Shaping a minibinder against RusA

A protein surface that mixes oily side chains, charges and exposed backbone poses a chemical problem: a binder must cover the nonpolar parts while leaving the polar groups with either water or a new partner. The target here was such a protein, the crossover junction endodeoxyribonuclease RusA from an unclassified Caudoviricetes virus, and the binder had 91 residues.

Target sequence: MIFELYTAYPPSINNYYVKTQRGVFISQKGKKFRAQLIKDAHEQLGGMIPLTERLRLEVIMWVPDNRARDQDNILKPIQDAMIHANLIVDDSQIDQTFVYRGAKVPPEGALYIRVSQAAPCIPKGMEHLLDAGE

Starting binder: MEDLSPSELLIRYRFMVRNLKRAIEEAKRDDDEEYLELLIEMLKTFIKEVEEIIKEFPKDSEERREFEELYKAFKKQLEEAKEILEKFKKQ

A model of the two together, with the target as the first chain:
């Protein structure tokens, strides 16, 4: 484990950006989440310089309500906010991603992030697929 | 992070200079005053850290010159970010 971080529940990718004729811009919900993640990172981790290693990302999503939600809709906002907080250089560093659904936490939900160095974390029965590249 | 070599630190700070340049431009484009204020505080922190690292090297060392270049880059970014912030506050 390199770091862990507790922060706000992220907006979905559909609500993170606003598309206009002049380009793609971060939404007000996106700005709020990004600022909160940066503040939480400063409080919990201090002044970090970005990690340059190959990374494993583990996420627990504590959803705010019972609405149906796709796990992967939150990954891009989380990755973007980590880059903007100077925790990582770029999301291409992330070789492994695990998303877990936790208990409901009304009214706003919560998020847990754990970042570690990427390691051979091979699902049972899939080990041969990673070795094929050697 | 506490046991990084000078060369490892330089690599990470150089990525940060590049990412902060893009971040300042995005904050300006998006009219994100709060993010710009957070970036200014980050820059202040990193300038202080680099100042302390510079003191660990002899005046004629290559490492000192490289960290001094980082210091100058962060100072320039801080000045730029402050100018943008003043424009936001006048709007």
């Amino acid at each position: 484990m390199i770091f862990e971080l507790y922060t706000a529940y992220p907006p979905s990718i559909n609500n993170y950006y606003v598309k206009t004729q002049r380009g793609v811009f971060i939404s007000q919900k996106g700005k709020k989440f990004r600022a909160q993640l940066i503040k939480d990172a400063h409080e919990q981790l201090g002044g970090m310089i970005p990690l340059t290693e190959r990374l494993r990302l583990e996420v627990i999503m504590w959803v705010p309500d019972n609405r149906a939600r796709d796990q992967d809709n939150i990954l891009k906002p989380i990755q973007d906010a980590m880059i903007h907080a100077n925790l990582i250089v770029d999301d291409s560093q992330i070789d492994q991603t695990f998303v877990y659904r936790g208990a409901k936490v009304p009214p706003e939900g919560a998020l847990y992030i754990r970042v570690s160095q990427a390691a051979p974390c091979i699902p049972k029965g899939m080990e041969h697929l990673l070795d094929a590249g050697e | 992070m506490e046991d990084l070599s000078p060369s490892e630190l330089l690599i990470r700070y150089r990525f940060m200079v590049r990412n902060l340049k893009r971040a300042i431009e995005e904050a300006k484009r998006d009219d994100d005053e709060e993010y710009l204020e957070l970036l200014i505080e980050m820059l202040k922190t990193f300038i202080k850290e680099v100042e302390e690292i510079i003191k660990e090297f002899p005046k004629d060392s290559e490492e000192r010159r490289e960290f001094e270049e980082l210091y100058k880059a962060f100072k320039k970014q801080l000045e730029e970010a402050k100018e943008i912030l003043e424009k936001f506050k006048k709007q």

The structures and binding effects below, however plausible, were all computed rather than measured. Each round made one substitution in the binder and compared the result with the reference, the best design up to that point.

Round 1 flagged Asp30Tyr as probably a far looser binder than the reference. Asp30, at the end of the binder's first helix, had rested against target Phe25 and Ile26 and made a backbone hydrogen bond to target Lys31. The variant could not be placed reliably, so the cause was uncertain, but an aromatic ring may have been too bulky there. Asp30 stayed.

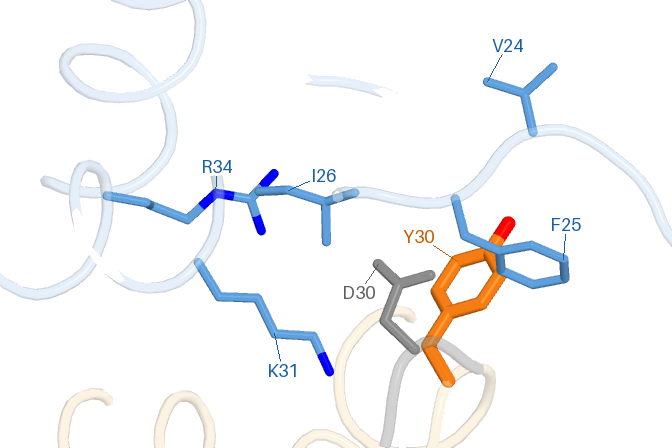
Asp30Tyr, with the old side chain gray, the new one orange, and target Val24, Phe25, Ile26, Lys31 and Arg34 blue. Each close-up shows one of several predicted models, with close polar atoms joined by dashes; the text counts only contacts that most of the models share.

With Met16Lys in round 2, predicted binding came out far weaker. Met16, in the first helix, had lain against target Ile49 and Pro50. No dependable complex emerged with lysine, plausibly because its charge would have had to shed water beside nonpolar residues. The reference was kept.

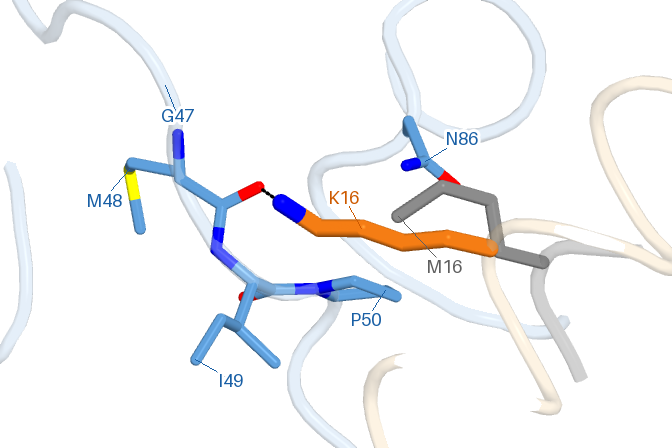
Met16Lys beside the target stretch from Gly47 to Pro50, and Asn86.

In round 3, the Met16Ala variant's modelled engagement with the target intensified. Alanine kept the contact with target Pro50 and gave up the one with Ile49. A methyl group perhaps let the helix settle more comfortably against this loop than a long, flexible chain had. This variant became the reference.

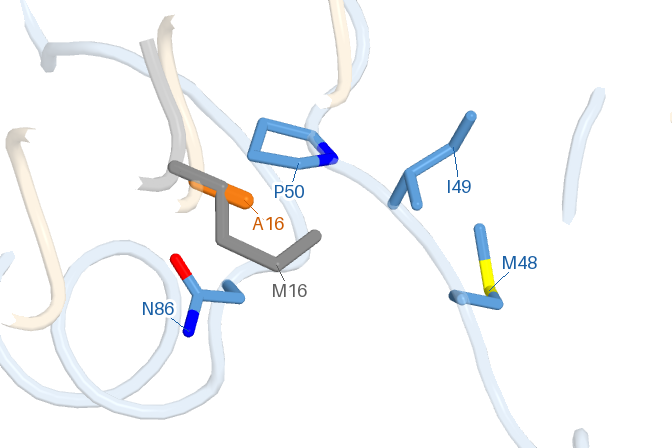
Met16Ala with target Met48, Ile49, Pro50 and Asn86.

Under Met1Gln in round 4, predicted affinity held steady. The binder's first residue had only grazed target Gly47, Met48 and Ile49, and glutamine brushed target Ile2 instead. One marginal contact seemingly replaced another, and the substitution was not kept.

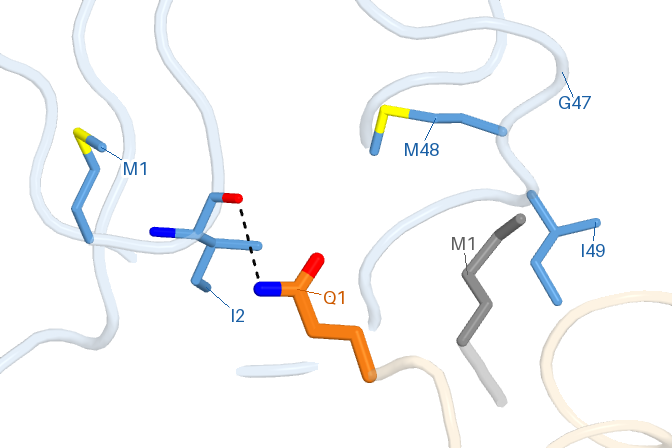
Binder Met1Gln with the target's Met1, Ile2, Gly47, Met48 and Ile49.

Round 5 marked Glu41Met as probably indistinguishable from the reference in modelled binding. Glu41, in the second helix, had no lasting partner on the target, whereas methionine reached target His42. The added contact brought no evident benefit, so Glu41 remained.

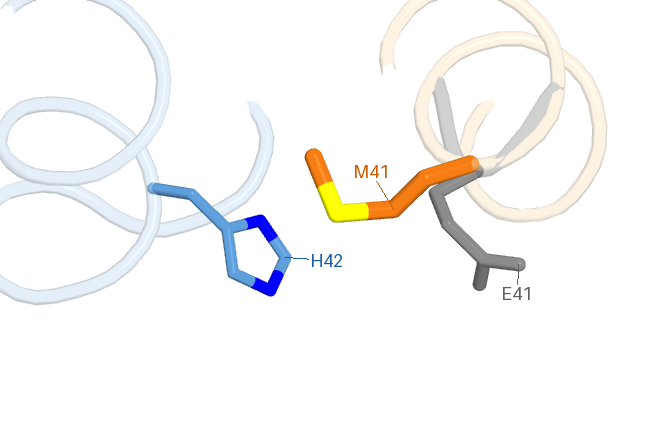
Glu41Met with target His42.

With Asp31Glu in round 6, computed binding came out about equal. Either acid, in the loop between the binder's first two helices, only skimmed target Lys31. The extra methylene preserved the charge and found nothing new, and the reference stood.

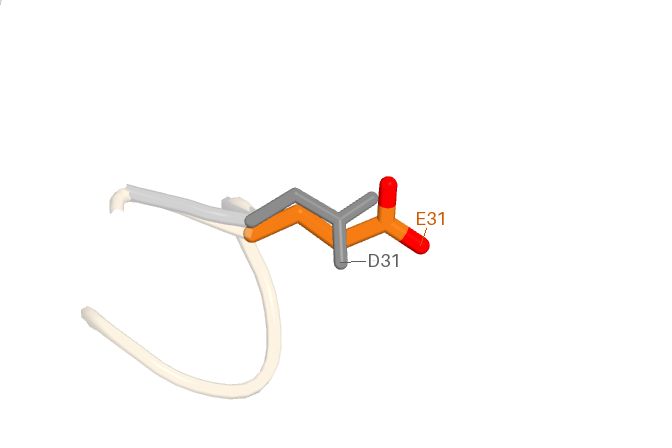
Asp31Glu, with no target residue near enough to be drawn.

In round 7, the Glu34Ala variant's predicted engagement faded. Glu34, early in the second helix, had leaned on target Ala35 and formed a salt bridge with target Lys39. Alanine did neither, which likely explained the loss. A new hydrogen bond from binder Asn19 to the backbone of target Ile88 did not compensate, and Glu34 was retained.

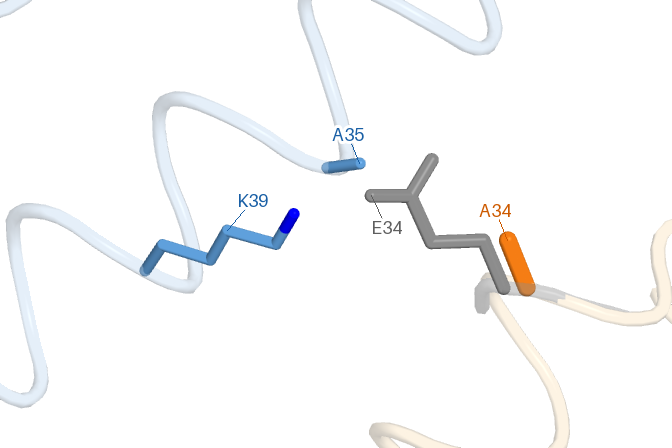
Glu34Ala with target Ala35 and Lys39.

Under Glu26Asp in round 8, expected affinity was essentially unchanged. The shorter acid in the first helix still hydrogen-bonded to target His84, suggesting that either length could serve. Binder Arg29 gained a hydrogen bond to the backbone of target Val24, without net advantage. Glu26 stayed.

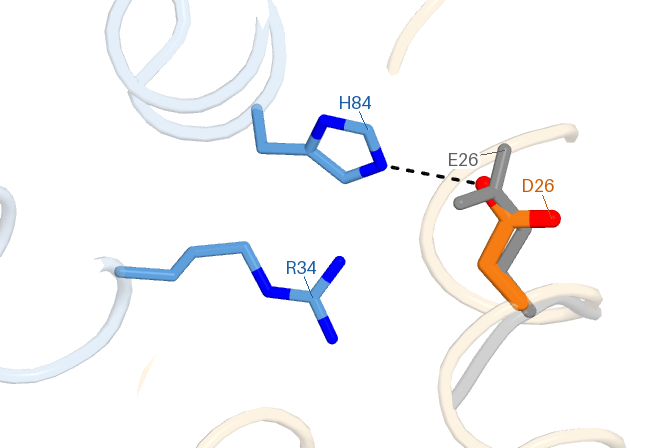
Glu26Asp with target Arg34 and His84.

Round 9 flagged Arg12Gly as a looser binder in the prediction. From the first helix, Arg12 had lain along target Ile49 and Leu51 and paired its charge with target Glu53. Glycine made only glancing contact with target Ile49 and Pro50. Lost packing, lost charge pairing and glycine's poor fit in helices could all have contributed. Arg12 was kept.

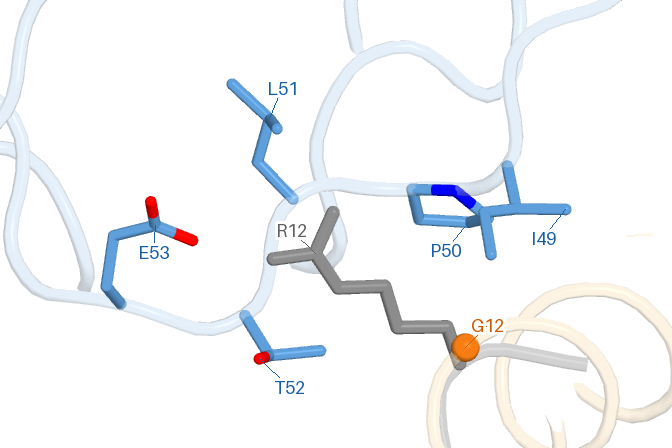
Arg12Gly with the target stretch from Ile49 to Glu53.

With Met42Lys in round 10, modelled binding came out weaker. Met42, in the second helix, had nestled against target Ile38 and Ala85. Lysine lost the former and merely brushed target Met48, Ala85 and Asn86. The two side chains are similar in length, so a charge on this nonpolar patch was the likely trouble. The variant was dropped.

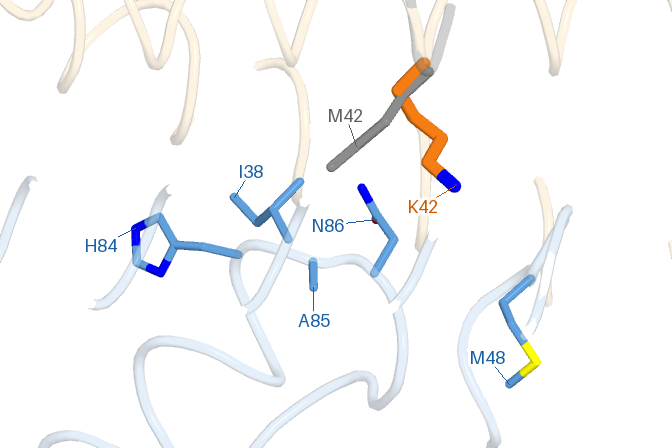
Met42Lys with target Ile38, Met48, His84, Ala85 and Asn86.

In round 11, the Leu38Thr variant's computed engagement weakened. Leu38, in the second helix, had covered target Ala35, Ile38 and Lys39, but the shorter, more polar threonine scarcely reached Ile38. Binder Glu34 also lost its contact with target Ala35 and its salt bridge to Lys39, suggesting that leucine helped seat its neighbor. Binder Asn19 gained a hydrogen bond to the backbone of target Ile88, to no avail. Leu38 remained.

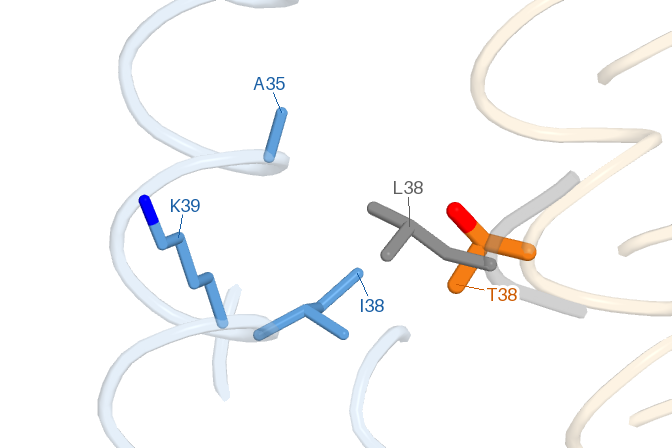
Leu38Thr with target Ala35, Ile38 and Lys39.

Under Tyr35Phe in round 12, predicted affinity went up. The ring, in the second helix, still sat against target Arg34, Ile38 and His84, but the hydrogen bond to the His84 backbone left with the hydroxyl. Elsewhere, binder Asn19 gained hydrogen bonds to target Asn86 and the Ile88 backbone, while binder Glu26 came near the like charge of target Asp80. Burying a hydroxyl costs it its water, and this one may not have repaid that cost, or its removal may have allowed better seating. The variant, carrying Met16Ala + Tyr35Phe, became the reference.

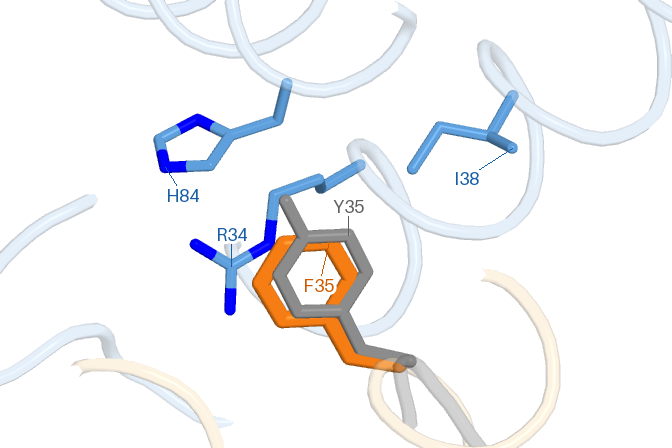
Tyr35Phe with target Arg34, Ile38 and His84.

Round 13 marked Leu20Ile as probably no different in modelled binding. Both isomers, in the first helix, only grazed target Asn86. Binder Asn19 lost its hydrogen bond to that residue, hinting that this bond alone was worth little. Leu20 stayed.

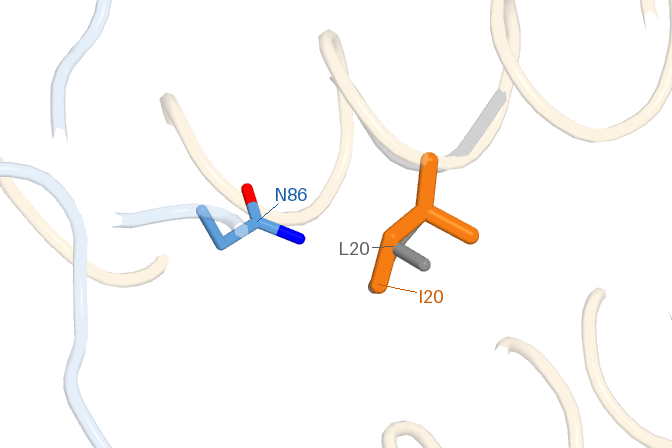
Leu20Ile with target Asn86.

With Ile11Val in round 14, predicted binding came out level with the reference. This first-helix position made faint contact with target Thr52 before and after, so the missing carbon had apparently contributed little. The substitution was not adopted.

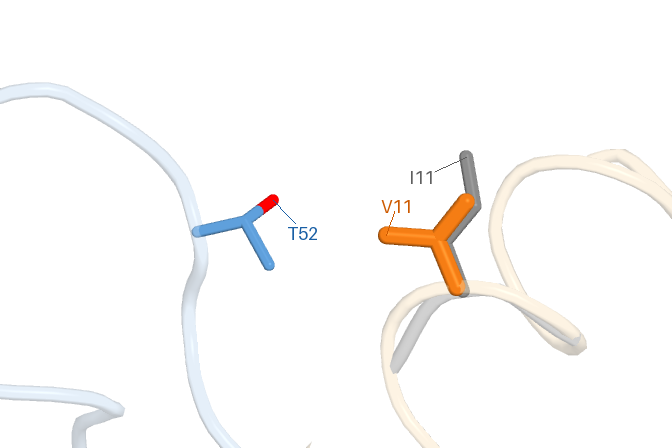
Ile11Val with target Thr52.

In round 15, the Glu49Ala variant's expected engagement remained steady. Glu49, in the second helix, had just reached target Gly47, and alanine had no persistent contact. There seemed to be little to lose, and the reference stood.

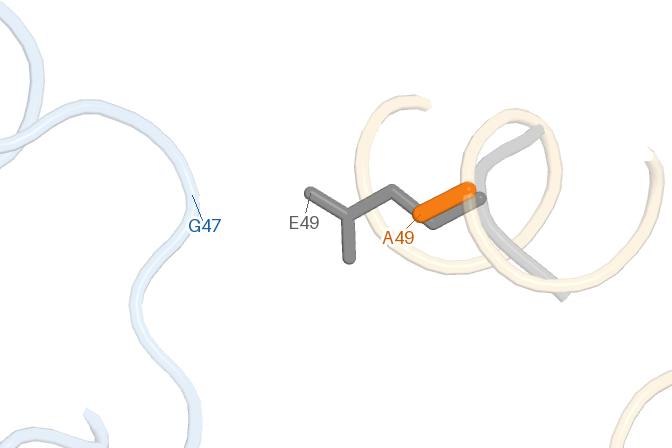
Glu49Ala with target Gly47.

Under Arg18Ile in round 16, computed affinity held steady. Neither side chain engaged the target consistently from this first-helix position. Binder Glu26 no longer sat close to target Asp80, but easing that possible repulsion gave no clear gain. Arg18 was kept.

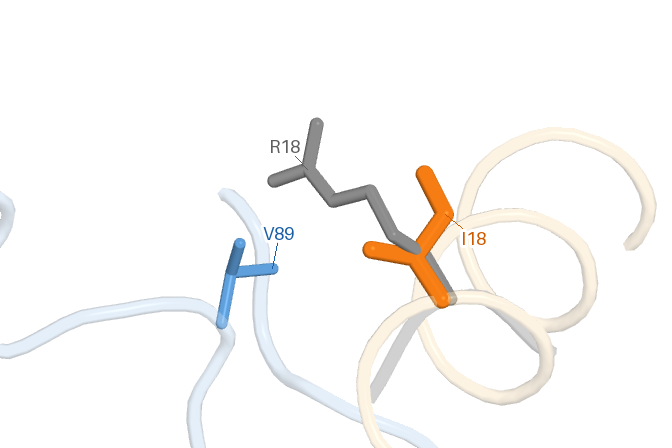
Arg18Ile with target Val89.

Round 17 flagged Asp32Ser as probably equivalent in predicted binding. Asp32, in the binder's loop, had rested on target Lys31 and formed a salt bridge with target Arg34. Serine hydrogen-bonded to the same arginine, perhaps a fair exchange where water screens charges. Asp32 remained.

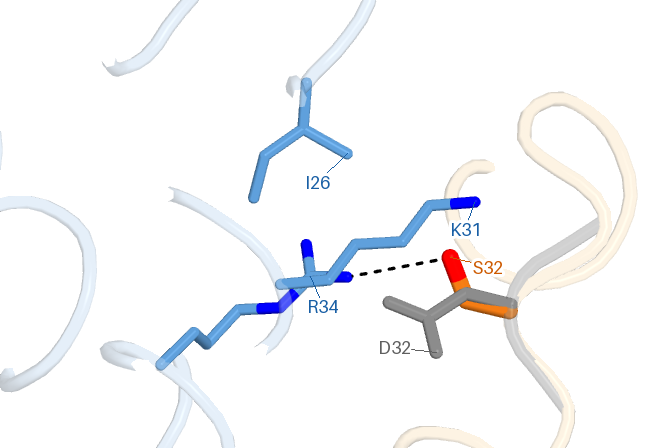
Asp32Ser with target Ile26, Lys31 and Arg34.

With Met1Phe in round 18, modelled binding came out about equal. In this reference, binder Met1 lay against target Met48, whereas phenylalanine found no stable contact. That this cost nothing evident suggested a loosely held chain end. The reference was unchanged.

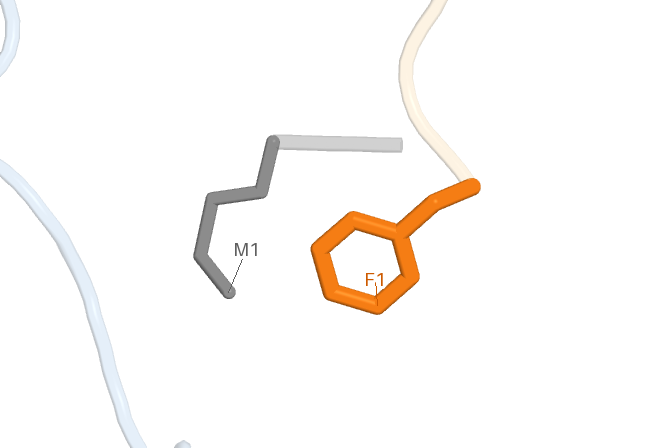
Met1Phe, with the old binder laid onto the new pose and no target residue near enough to be drawn.

In round 19, the Ala16Glu variant's predicted engagement fell sharply. Ala16 had fitted against target Pro50, and with glutamate no trustworthy arrangement of the complex was found. Since lysine had also fared very badly here while methionine was tolerated, this spot appeared to reject charge of either sign. Ala16 stayed.

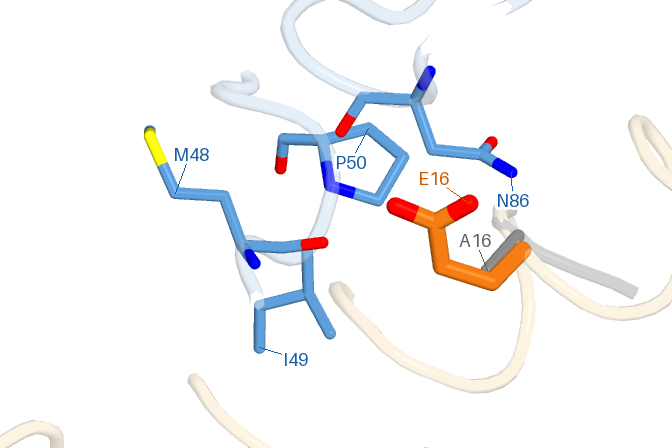
Ala16Glu laid onto the earlier design's pose, with target Met48, Ile49, Pro50 and Asn86.

The best design overall was Met16Ala + Tyr35Phe, which had a confidently modelled interface and was predicted to bind far better than the start.

Final binder: MEDLSPSELLIRYRFAVRNLKRAIEEAKRDDDEEFLELLIEMLKTFIKEVEEIIKEFPKDSEERREFEELYKAFKKQLEEAKEILEKFKKQ

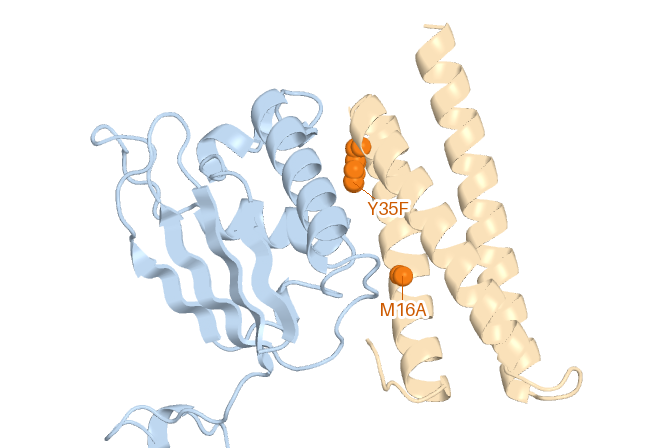
The final complex, with the target pale blue, the binder pale orange and the side chains that differ from the start as orange spheres.

The predictions favored a nonpolar center with polar partners around it. On the second helix, that meant Phe35, Leu38 and Met42 gathered around target Ile38, with the acid Glu34 meeting target Lys39. On the first helix, it meant a small, uncharged residue at position 16 against target Pro50, and the long side chain of Arg12 along target Ile49 to Leu51, although its salt bridge was absent from the final model. Binder Tyr13, Phe15, Arg29 and Phe46 added packing, and Asn19 hydrogen-bonded to the target backbone, but none of these was tested by substitution.

The predictions disfavored charge at binder position 16, lysine at 42, tyrosine in place of the compact Asp30, and shortened side chains at 12, 34 and 38. Positions 26 and 32 accepted smaller polar residues that kept a polar link to the same partner, and changes at the fringe made little difference. Both improvements removed atoms and gave up a contact, so the modelled site seemed to reward a good fit more than added interactions.